Scientist: An arginine on a target helix sits among several acidic side chains of our starting antibody Fv. The target is a polymerase beta nucleotidyltransferase domain-containing protein from unclassified Chloroflexota, possibly just one domain of it.

The target sequence: MRDALPKLSRRRRAALRARYGLASATLFGSAARGQLGPASDIDVAVRFSGPPKLRDLLDLERELEDAFDRDVDIVLQDSVKPRLRREIERSGVPLLP

The starting heavy and light sequences: VH: EVKLEESGGGLVQPGGSMKLSCATSGFDFYFNNMDWVRQSPEKGLEWVAEILNDGDSSATYYAESVKGRFTISRDDSKRRVYLQMNTLRAEDTGIYYCTGDPVGREWFEYWGQGTLVTVSA VL: DVVMTQTPLSLPVSLGNQASISCRSSQSFDPGNGDKVLHWYLQKPGQSPKLLIYKTSTRASGVPDRFSGSGSGTDFTLKISRVEAEDLGVYFCSQVYDDPYTFGSGTKLEIK

Folding the sequences together gives this model.
């Protein structure tokens, strides 16, 4: 059984932009393919409008975990290896449309 | 202590205009979502409008029944939210509540006492 | 729009007895893990609505433990284990996840 794709409410999307300067957030991996099992983590690639602090990354991860009620793994989209970056760009599902 | 206080309601004829105000205190106004919700015997509770802080500017959203006629706005320096209501109709009659909540919450956390708007000839 | 259907619309109850109120949504709220977008409000006579239960089952601050919420999918329930006079009023369910935000029609709790 495939789970529905994770999504964020309008209020949550606005909060993420306002609090963190979040420019984009993109699902990738099993969540983006609709193959998220009950215990699976959600993988999210992010970009910020400016350089983030480590505290901001930890707080963002926690806020996304609250929104989705499961573990979330965040990567910086511009810092991943090129093969993963291309996967995110081709097959990722935007959370902040 | 969080306080929300609506004002500006009253009697108005169809086609008229009215501006509601909501004075707020006791929370970080800049980061809160602010909404108007109305209540009538016919329709019960009905969400009307929302203003959000989305980082760069305030985004506004409206129920379809009021879109194009109502405008929500905010004045951060005065910690106030407004609802400009134009081209009023009888079905806009009701008690209008201002609601506020911390950014990102998905419920209506704080409610004012309401202000009555009556639209009749 | 997500329509929230409450039953019953009027619920007469004797003090000390249990009350149960149903809310059914016209579609499931599935942000990847279901059910945590349904909330309950109590409007006491002459007052504005006040948050009672959020995220389906979490009591708001100051709400007694005789109030409980449950449910999943499209079916949600508010229970009051021992009704007291201060519990009288109209109970509303709501969602603030899908646009437009919507409320149930309300359930008026009355003393028999």
């Amino acid at each position: 059984m495939r789970d529905a794709l994770p999504k964020l409410s309008r209020r949550r999307r606005a909060a993420l932009r306002a609090r963190y300067g979040l420019a984009s957030a993109t699902l990738f991996g099993s969540a983006a393919r609709g193959q998220l099992g009950p215990a699976s983590d959600i993988d999210v690639a992010v970009r910020f409008s400016g350089p983030p602090k480590l505290r901001d990354l930890l707080d963002l991860e926690r806020e996304l975990e609250d929104a989705f009620d499961r573990d979330v793994d965040i990567v910086l989209q511009d810092s991943v290896k090129p093969r993963l970056r291309r996967e995110i760009e081709r097959s990722g599902v935007p959370l902040l449309p | 202590e969080v306080k929300l206080e609506e004002s500006g309601g009253g009697l108005v004829q169809p086609g008229g205009s009215m501006k509601l105000s909501c004075a707020t205190s006791g929370f970080d106004f800049y980061f809160n979502n602010m909404d108007w919700v109305r209540q009538s015997p016919e329709k019960g509770l009905e969400w009307v409008a929302e203003i959000l802080n989305d980082g760069d500017s305030s985004a506004t959203y409206y129920a379809e029944s009021v879109k194009g006629r109502f405008t929500i706005s905010r004045d951060d320096s005065k910690r106030r939210v407004y609802l400009q209501m134009n081209t009023l109709r009888a079905e806009d009659t009701g008690i209008y509540y201002c609601t506020g909540d911390p950014v990102g919450r998905e419920w209506f956390e704080y409610w004012g006492q309401g202000t009555l708007v009556t639209v009749s000839a | 729009d997500v329509v929230m259907t409450q039953t019953p619309l009027s619920l007469p109850v004797s003090l000390g007895n249990q009350a149960s109120i149903s809310c059914r949504s016209s579609q499931s709220f599935d942000p990847g893990n279901g059910d945590k977008v349904l909330h309950w409000y109590l409007q006491k006579p002459g007052q504005s609505p006040k948050l009672l239960i959020y995220k389906t089952s979490t009591r708001a601050s100051g709400v007694p433990d005789r109030f409980s919420g449950s449910g999943s999918g499209t079916d949600f329930t508010l229970k009051i284990s021992r009704v007291e006079a201060e519990d009288l009023g109209v109970y509303f369910c709501s969602q603030v996840y899908d646009d437009p935000y919507t409320f149930g029609s309300g359930t008026k709790l009355e003393i028999k």

Colleague: That arginine is target R11, which forms salt bridges with heavy D35, E50 and D101. Numbering runs sequentially along each chain, without an antibody scheme. All structures and binding effects here are computed, not measured.

Scientist: What does heavy N33S do?

Colleague: The predicted effect is positive, making this candidate the running best. Serine keeps asparagine's place against target R11 in CDR-H1. Heavy N32 gains contact with target A15, while heavy D101 loses its bridge to R11. A smaller side chain may fit better beside the arginine.

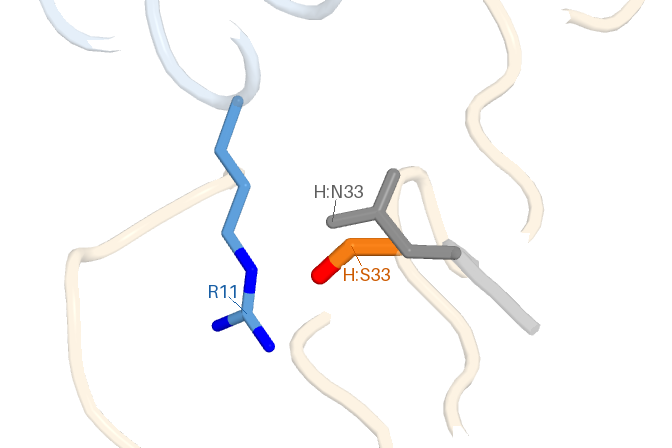
Heavy N33S beside target R11, with the old side chain gray, the new one orange and target residues blue. These views use one predicted model apiece and draw its polar contacts as dashes; the discussion ignores those that don't recur across predictions.

Scientist: And heavy N32Q with heavy D35Y?

Colleague: The calculation strongly disfavors the pair. N32 rests on target A15 and D35 bridges to R11, but the candidate has no reliable pose. Replacing a charge partner with a bulky ring could explain this, though the substitutions aren't separated.

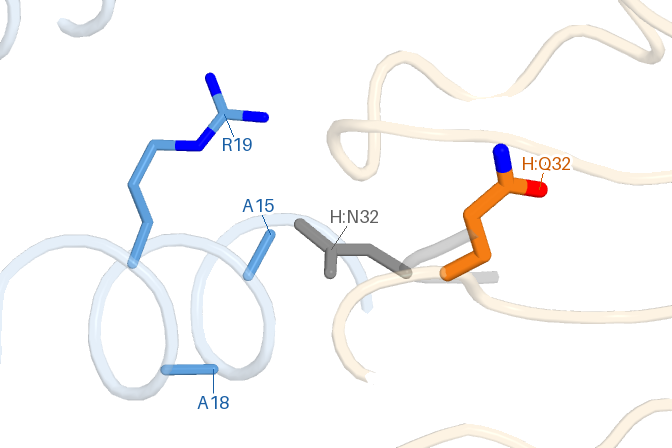
Heavy N32Q with target A15, A18 and R19.

Scientist: How about light K55R?

Colleague: The predicted effect is neutral, so lysine stays. Both residues, in CDR-L2, form a salt bridge with target D66 and a hydrogen bond to its backbone. Arginine adds packing there but also approaches the positive target R12, which may cancel any gain.

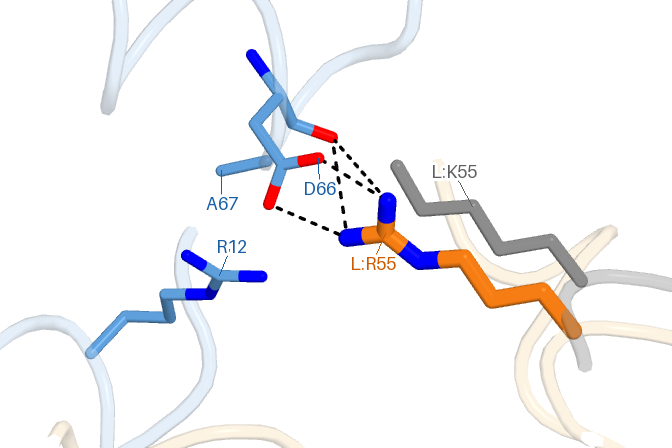
Light K55R with target R12, D66 and A67.

Scientist: Suppose we combine heavy E50W and light P31V?

Colleague: That is heavily disfavored by the calculation. E50 in CDR-H2 pairs with target R10 and R11, and P31 in CDR-L1 meets target K7 backbone to backbone. Afterward, the complex cannot be modelled with confidence. Burying arginines without their acidic partner is probably costly, but losing proline's rigidity may matter too.

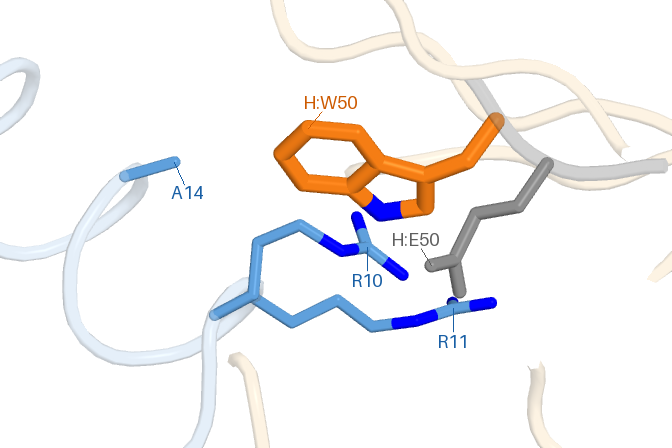
Heavy E50W with target R10, R11 and A14.

Scientist: What happens with heavy R105E?

Colleague: The calculation is essentially indifferent, and arginine stays. This CDR-H3 position hydrogen-bonds to target R11 through its backbone, which glutamate does equally. That may be why it tolerates a charge reversal.

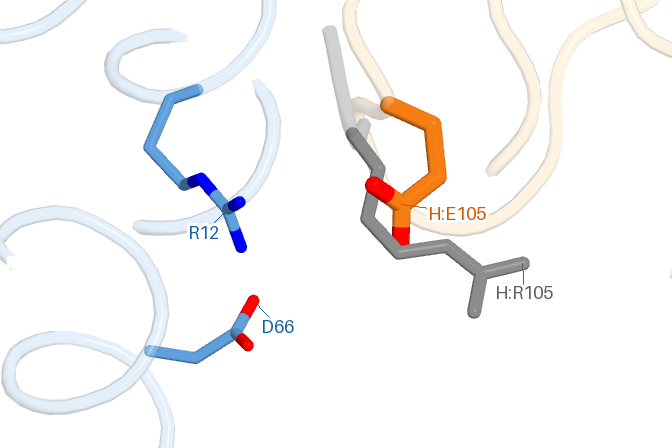
Heavy R105E with target R12 and D66.

Scientist: What about heavy D35L plus light Y97L?

Colleague: Together they have a negative predicted effect. Light L97 still lies against target S9, as the CDR-L3 tyrosine does. Heavy L35, however, loses the salt bridge to R11 and makes no lasting contact. The missing charge is the likelier cause, though it isn't isolated.

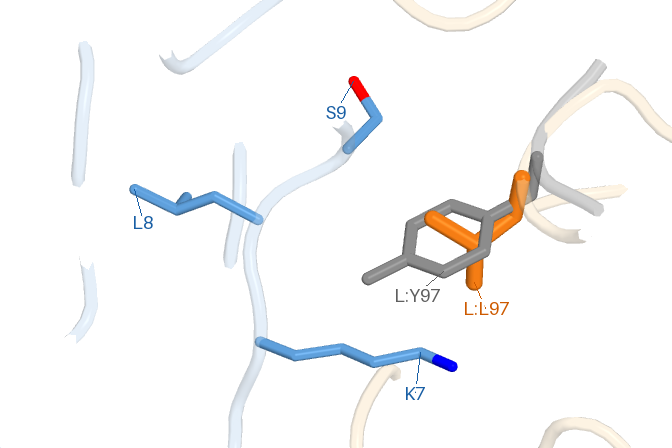
Light Y97L with target K7, L8 and S9.

Scientist: And heavy V103M with heavy E106D?

Colleague: The calculation favors this CDR-H3 candidate, which becomes the running best. Methionine keeps valine's backbone hydrogen bond to target R19 and adds packing against it. Aspartate gives up packing on target S9 but retains the hydrogen bond there and the bridge to R12. Heavy D101 also regains its bridge to R11. Methionine's reach may help, but neither substitution can take sole credit.

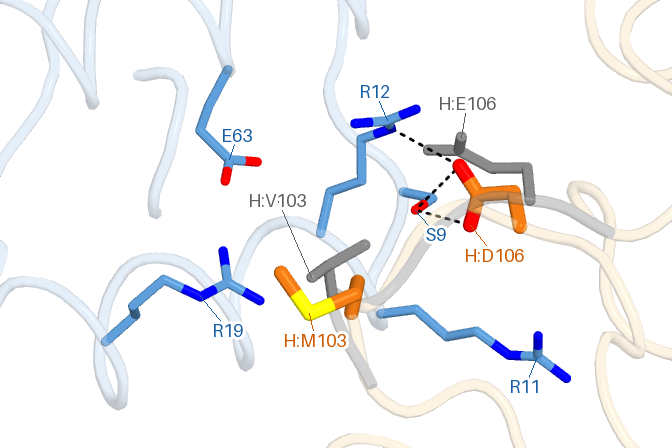
Heavy E106D and V103M with target S9, R11, R12, R19 and E63.

Scientist: What does heavy S33D give?

Colleague: A strongly negative predicted effect. Serine touches and hydrogen-bonds to target R11, whereas aspartate leaves no dependable pose. An acid beside an arginine sounds attractive, but heavy D35, E50 and D101 already gather there, so another may bring repulsion or bury an unpaired charge.

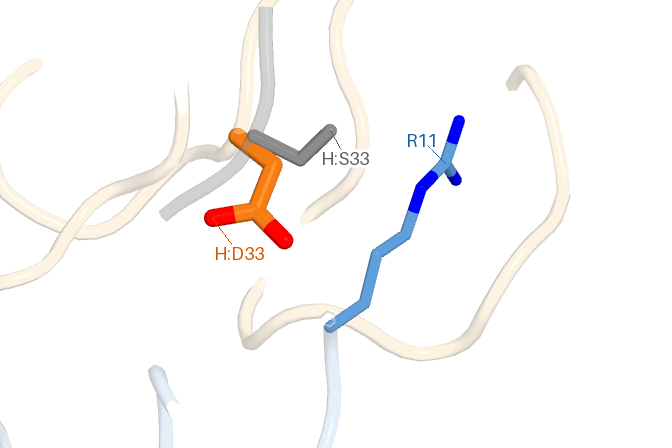
Heavy S33D near target R11, with the variant laid onto the earlier design's pose.

Scientist: How do heavy D101Y and heavy F108L fare together?

Colleague: They are disfavored by the calculation. Tyrosine still contacts target R11 but cannot form aspartate's salt bridge, and heavy D35 loses its bridge too. F108 only grazes R11, and leucine has no stable contact. Heavy D106 picks up a bridge to R11, apparently too little to compensate.

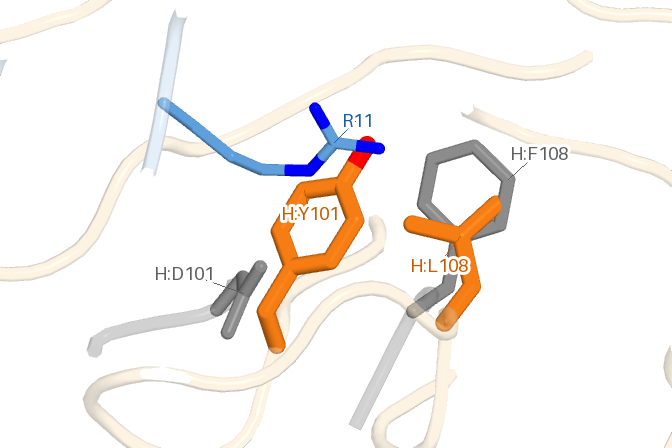
Heavy D101Y and F108L with target R11.

Scientist: And heavy N32Q paired with heavy G104E?

Colleague: Here the predicted effect is negative. Glutamine loses asparagine's contact with target A15. Glutamate now rests on A15, where glycine only skims R11, R12 and A15, and heavy D101 loses its bridge to R11. A side chain at 104 may displace CDR-H3, although Q32 could share the blame.

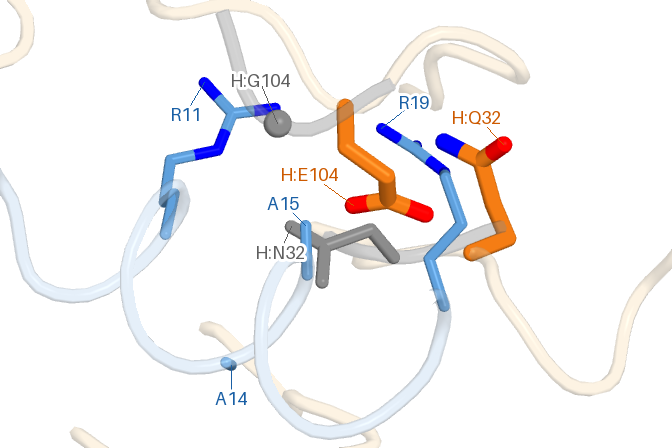
Heavy G104E and N32Q with target R11, A14, A15 and R19.

Scientist: What about light G32F?

Colleague: Its predicted effect is positive, and it joins the running best. The CDR-L1 glycine just brushes target P6, A67 and F68. Phenylalanine settles against target A4, L5, P6, L36, I42 and F68, and covering that nonpolar patch plausibly explains the gain. Elsewhere, light K55 adds a bridge to target D69, while heavy D106 loses its bridge to R12.

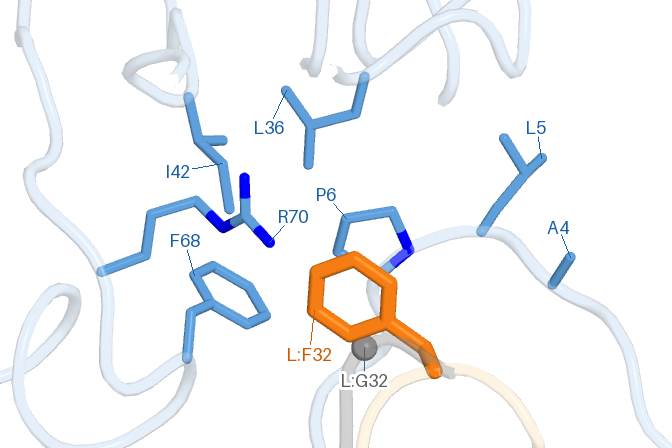
Light G32F with target A4, L5, P6, L36, I42, F68 and R70.

Scientist: How does heavy D54Q compare?

Colleague: The calculation disfavors it. D54 in CDR-H2 lies against target A14 and R17, with a backbone hydrogen bond to A18. Glutamine holds none of these, and neighboring heavy residues take over at A14. The shorter aspartate may support the loop shape that fits this helix.

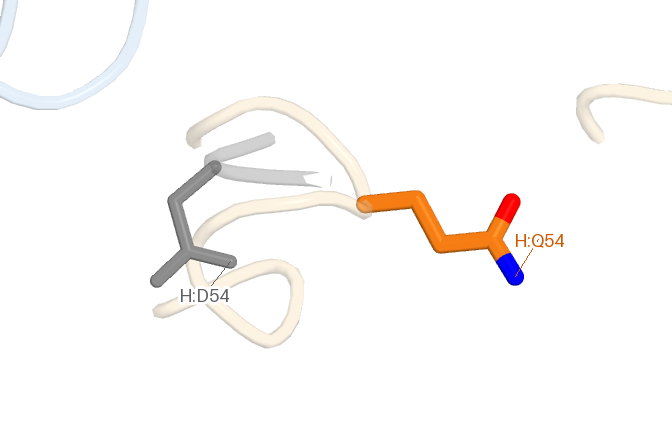
Heavy D54Q, with the old binder laid onto the new pose and no target residue close enough to draw.

Scientist: And heavy Y30F?

Colleague: The predicted effect is negative. This CDR-H1 tyrosine has only a glancing contact with target A18, and phenylalanine has no persistent one. Heavy M103 loses contact with target A15, and heavy G104 its hydrogen bond to R12. The local contacts don't explain why the hydroxyl matters.

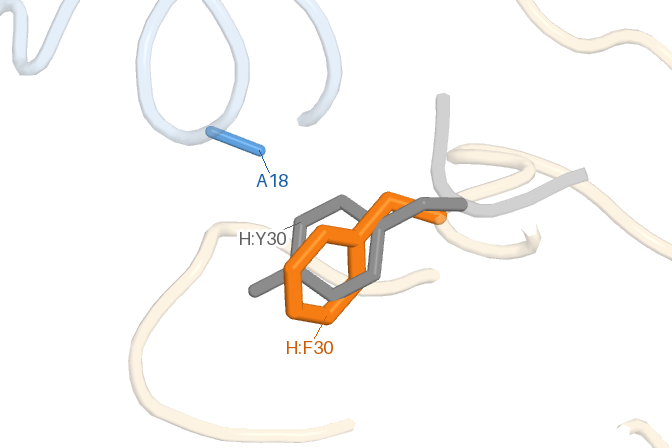
Heavy Y30F with target A18.

Scientist: What comes of heavy S33Y with light F29W?

Colleague: That candidate is sharply disfavored by the calculation. Tyrosine still touches target R11, but heavy D101 stops packing there, heavy F31 leaves target R19, and heavy D54 loses its bond to A18. Neither light residue at 29 steadily engages the target. Crowding at 33 would fit serine's earlier advantage, though tryptophan could disturb its own loop.

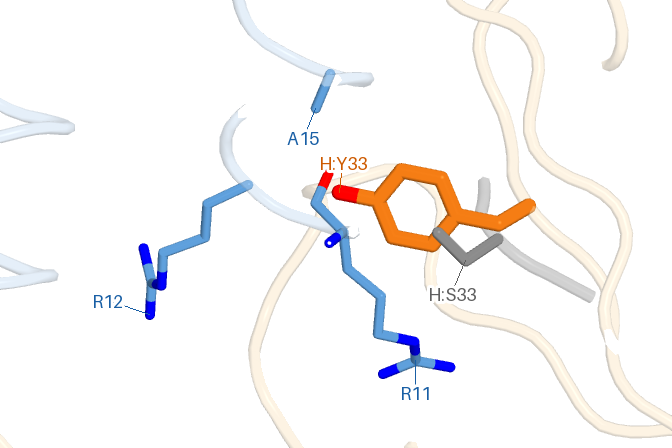
Heavy S33Y with target R11, R12 and A15.

Scientist: What about heavy G104R?

Colleague: It has a negative predicted effect. Arginine preserves glycine's backbone hydrogen bond to target R12 but brings positive charge near R19, and heavy D54 loses its hold on R17 and A18. Since the candidate with glutamate here also falls behind, limited room may matter beyond charge.

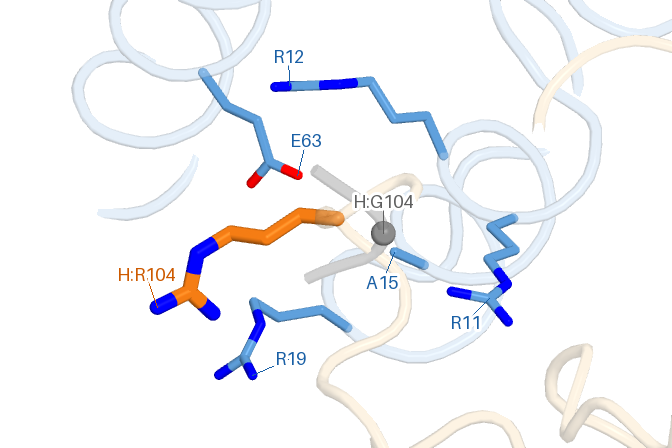
Heavy G104R with target R11, R12, A15, R19 and E63.

Scientist: And heavy L52A?

Colleague: The calculation disfavors that substitution. Leucine in CDR-H2 spans target R10, R11 and A14, while alanine scarcely reaches A14. Heavy D54 again loses R17 and A18. Leucine probably fills space against the hydrocarbon stems of the arginines.

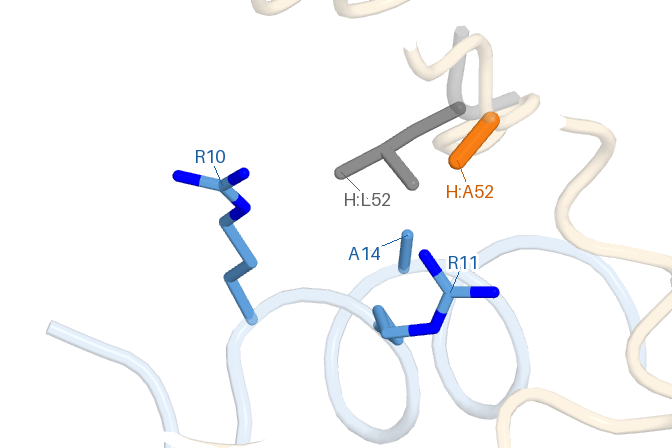
Heavy L52A with target R10, R11 and A14.

Scientist: Which design comes out best overall?

Colleague: The one carrying heavy N33S, V103M and E106D with light G32F. The calculation strongly favors it over the start, and its modelled interface is confident.

Its sequences: VH: EVKLEESGGGLVQPGGSMKLSCATSGFDFYFNSMDWVRQSPEKGLEWVAEILNDGDSSATYYAESVKGRFTISRDDSKRRVYLQMNTLRAEDTGIYYCTGDPMGRDWFEYWGQGTLVTVSA VL: DVVMTQTPLSLPVSLGNQASISCRSSQSFDPFNGDKVLHWYLQKPGQSPKLLIYKTSTRASGVPDRFSGSGSGTDFTLKISRVEAEDLGVYFCSQVYDDPYTFGSGTKLEIK

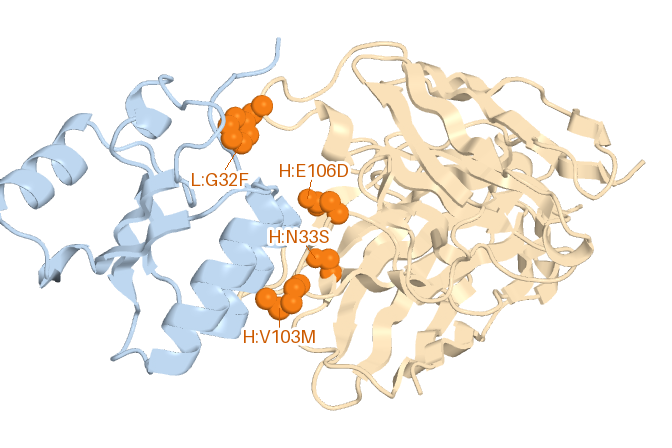
The final complex, with the target pale blue, the binder pale orange and side chains that differ from the start as orange spheres.

Scientist: So what does this target want from a binder?

Colleague: The predictions favor well-placed acids around its arginines: heavy D35, E50 and D101 for target R11, and heavy E50 and light D99 for R10. Beside them belong a small, neutral serine at heavy 33 and leucine's nonpolar bulk at heavy 52. Along that helix, they favor aspartate at heavy 54, glycine at heavy 104, and heavy M103 and D106 as a pair reaching target R19 and S9. Light K36 and K55 supply positive charge to the target's acidic D66 and D69, and an aromatic ring at light 32 covers the nonpolar patch around target L5 and F68.

They argue against trading R11's acidic partners for hydrophobic residues, although those substitutions all come in pairs. They also disfavor adding an acid at heavy 33, probably bulk there too, shrinking heavy 52, removing the hydroxyl of heavy Y30, and putting a long charged side chain at heavy 104.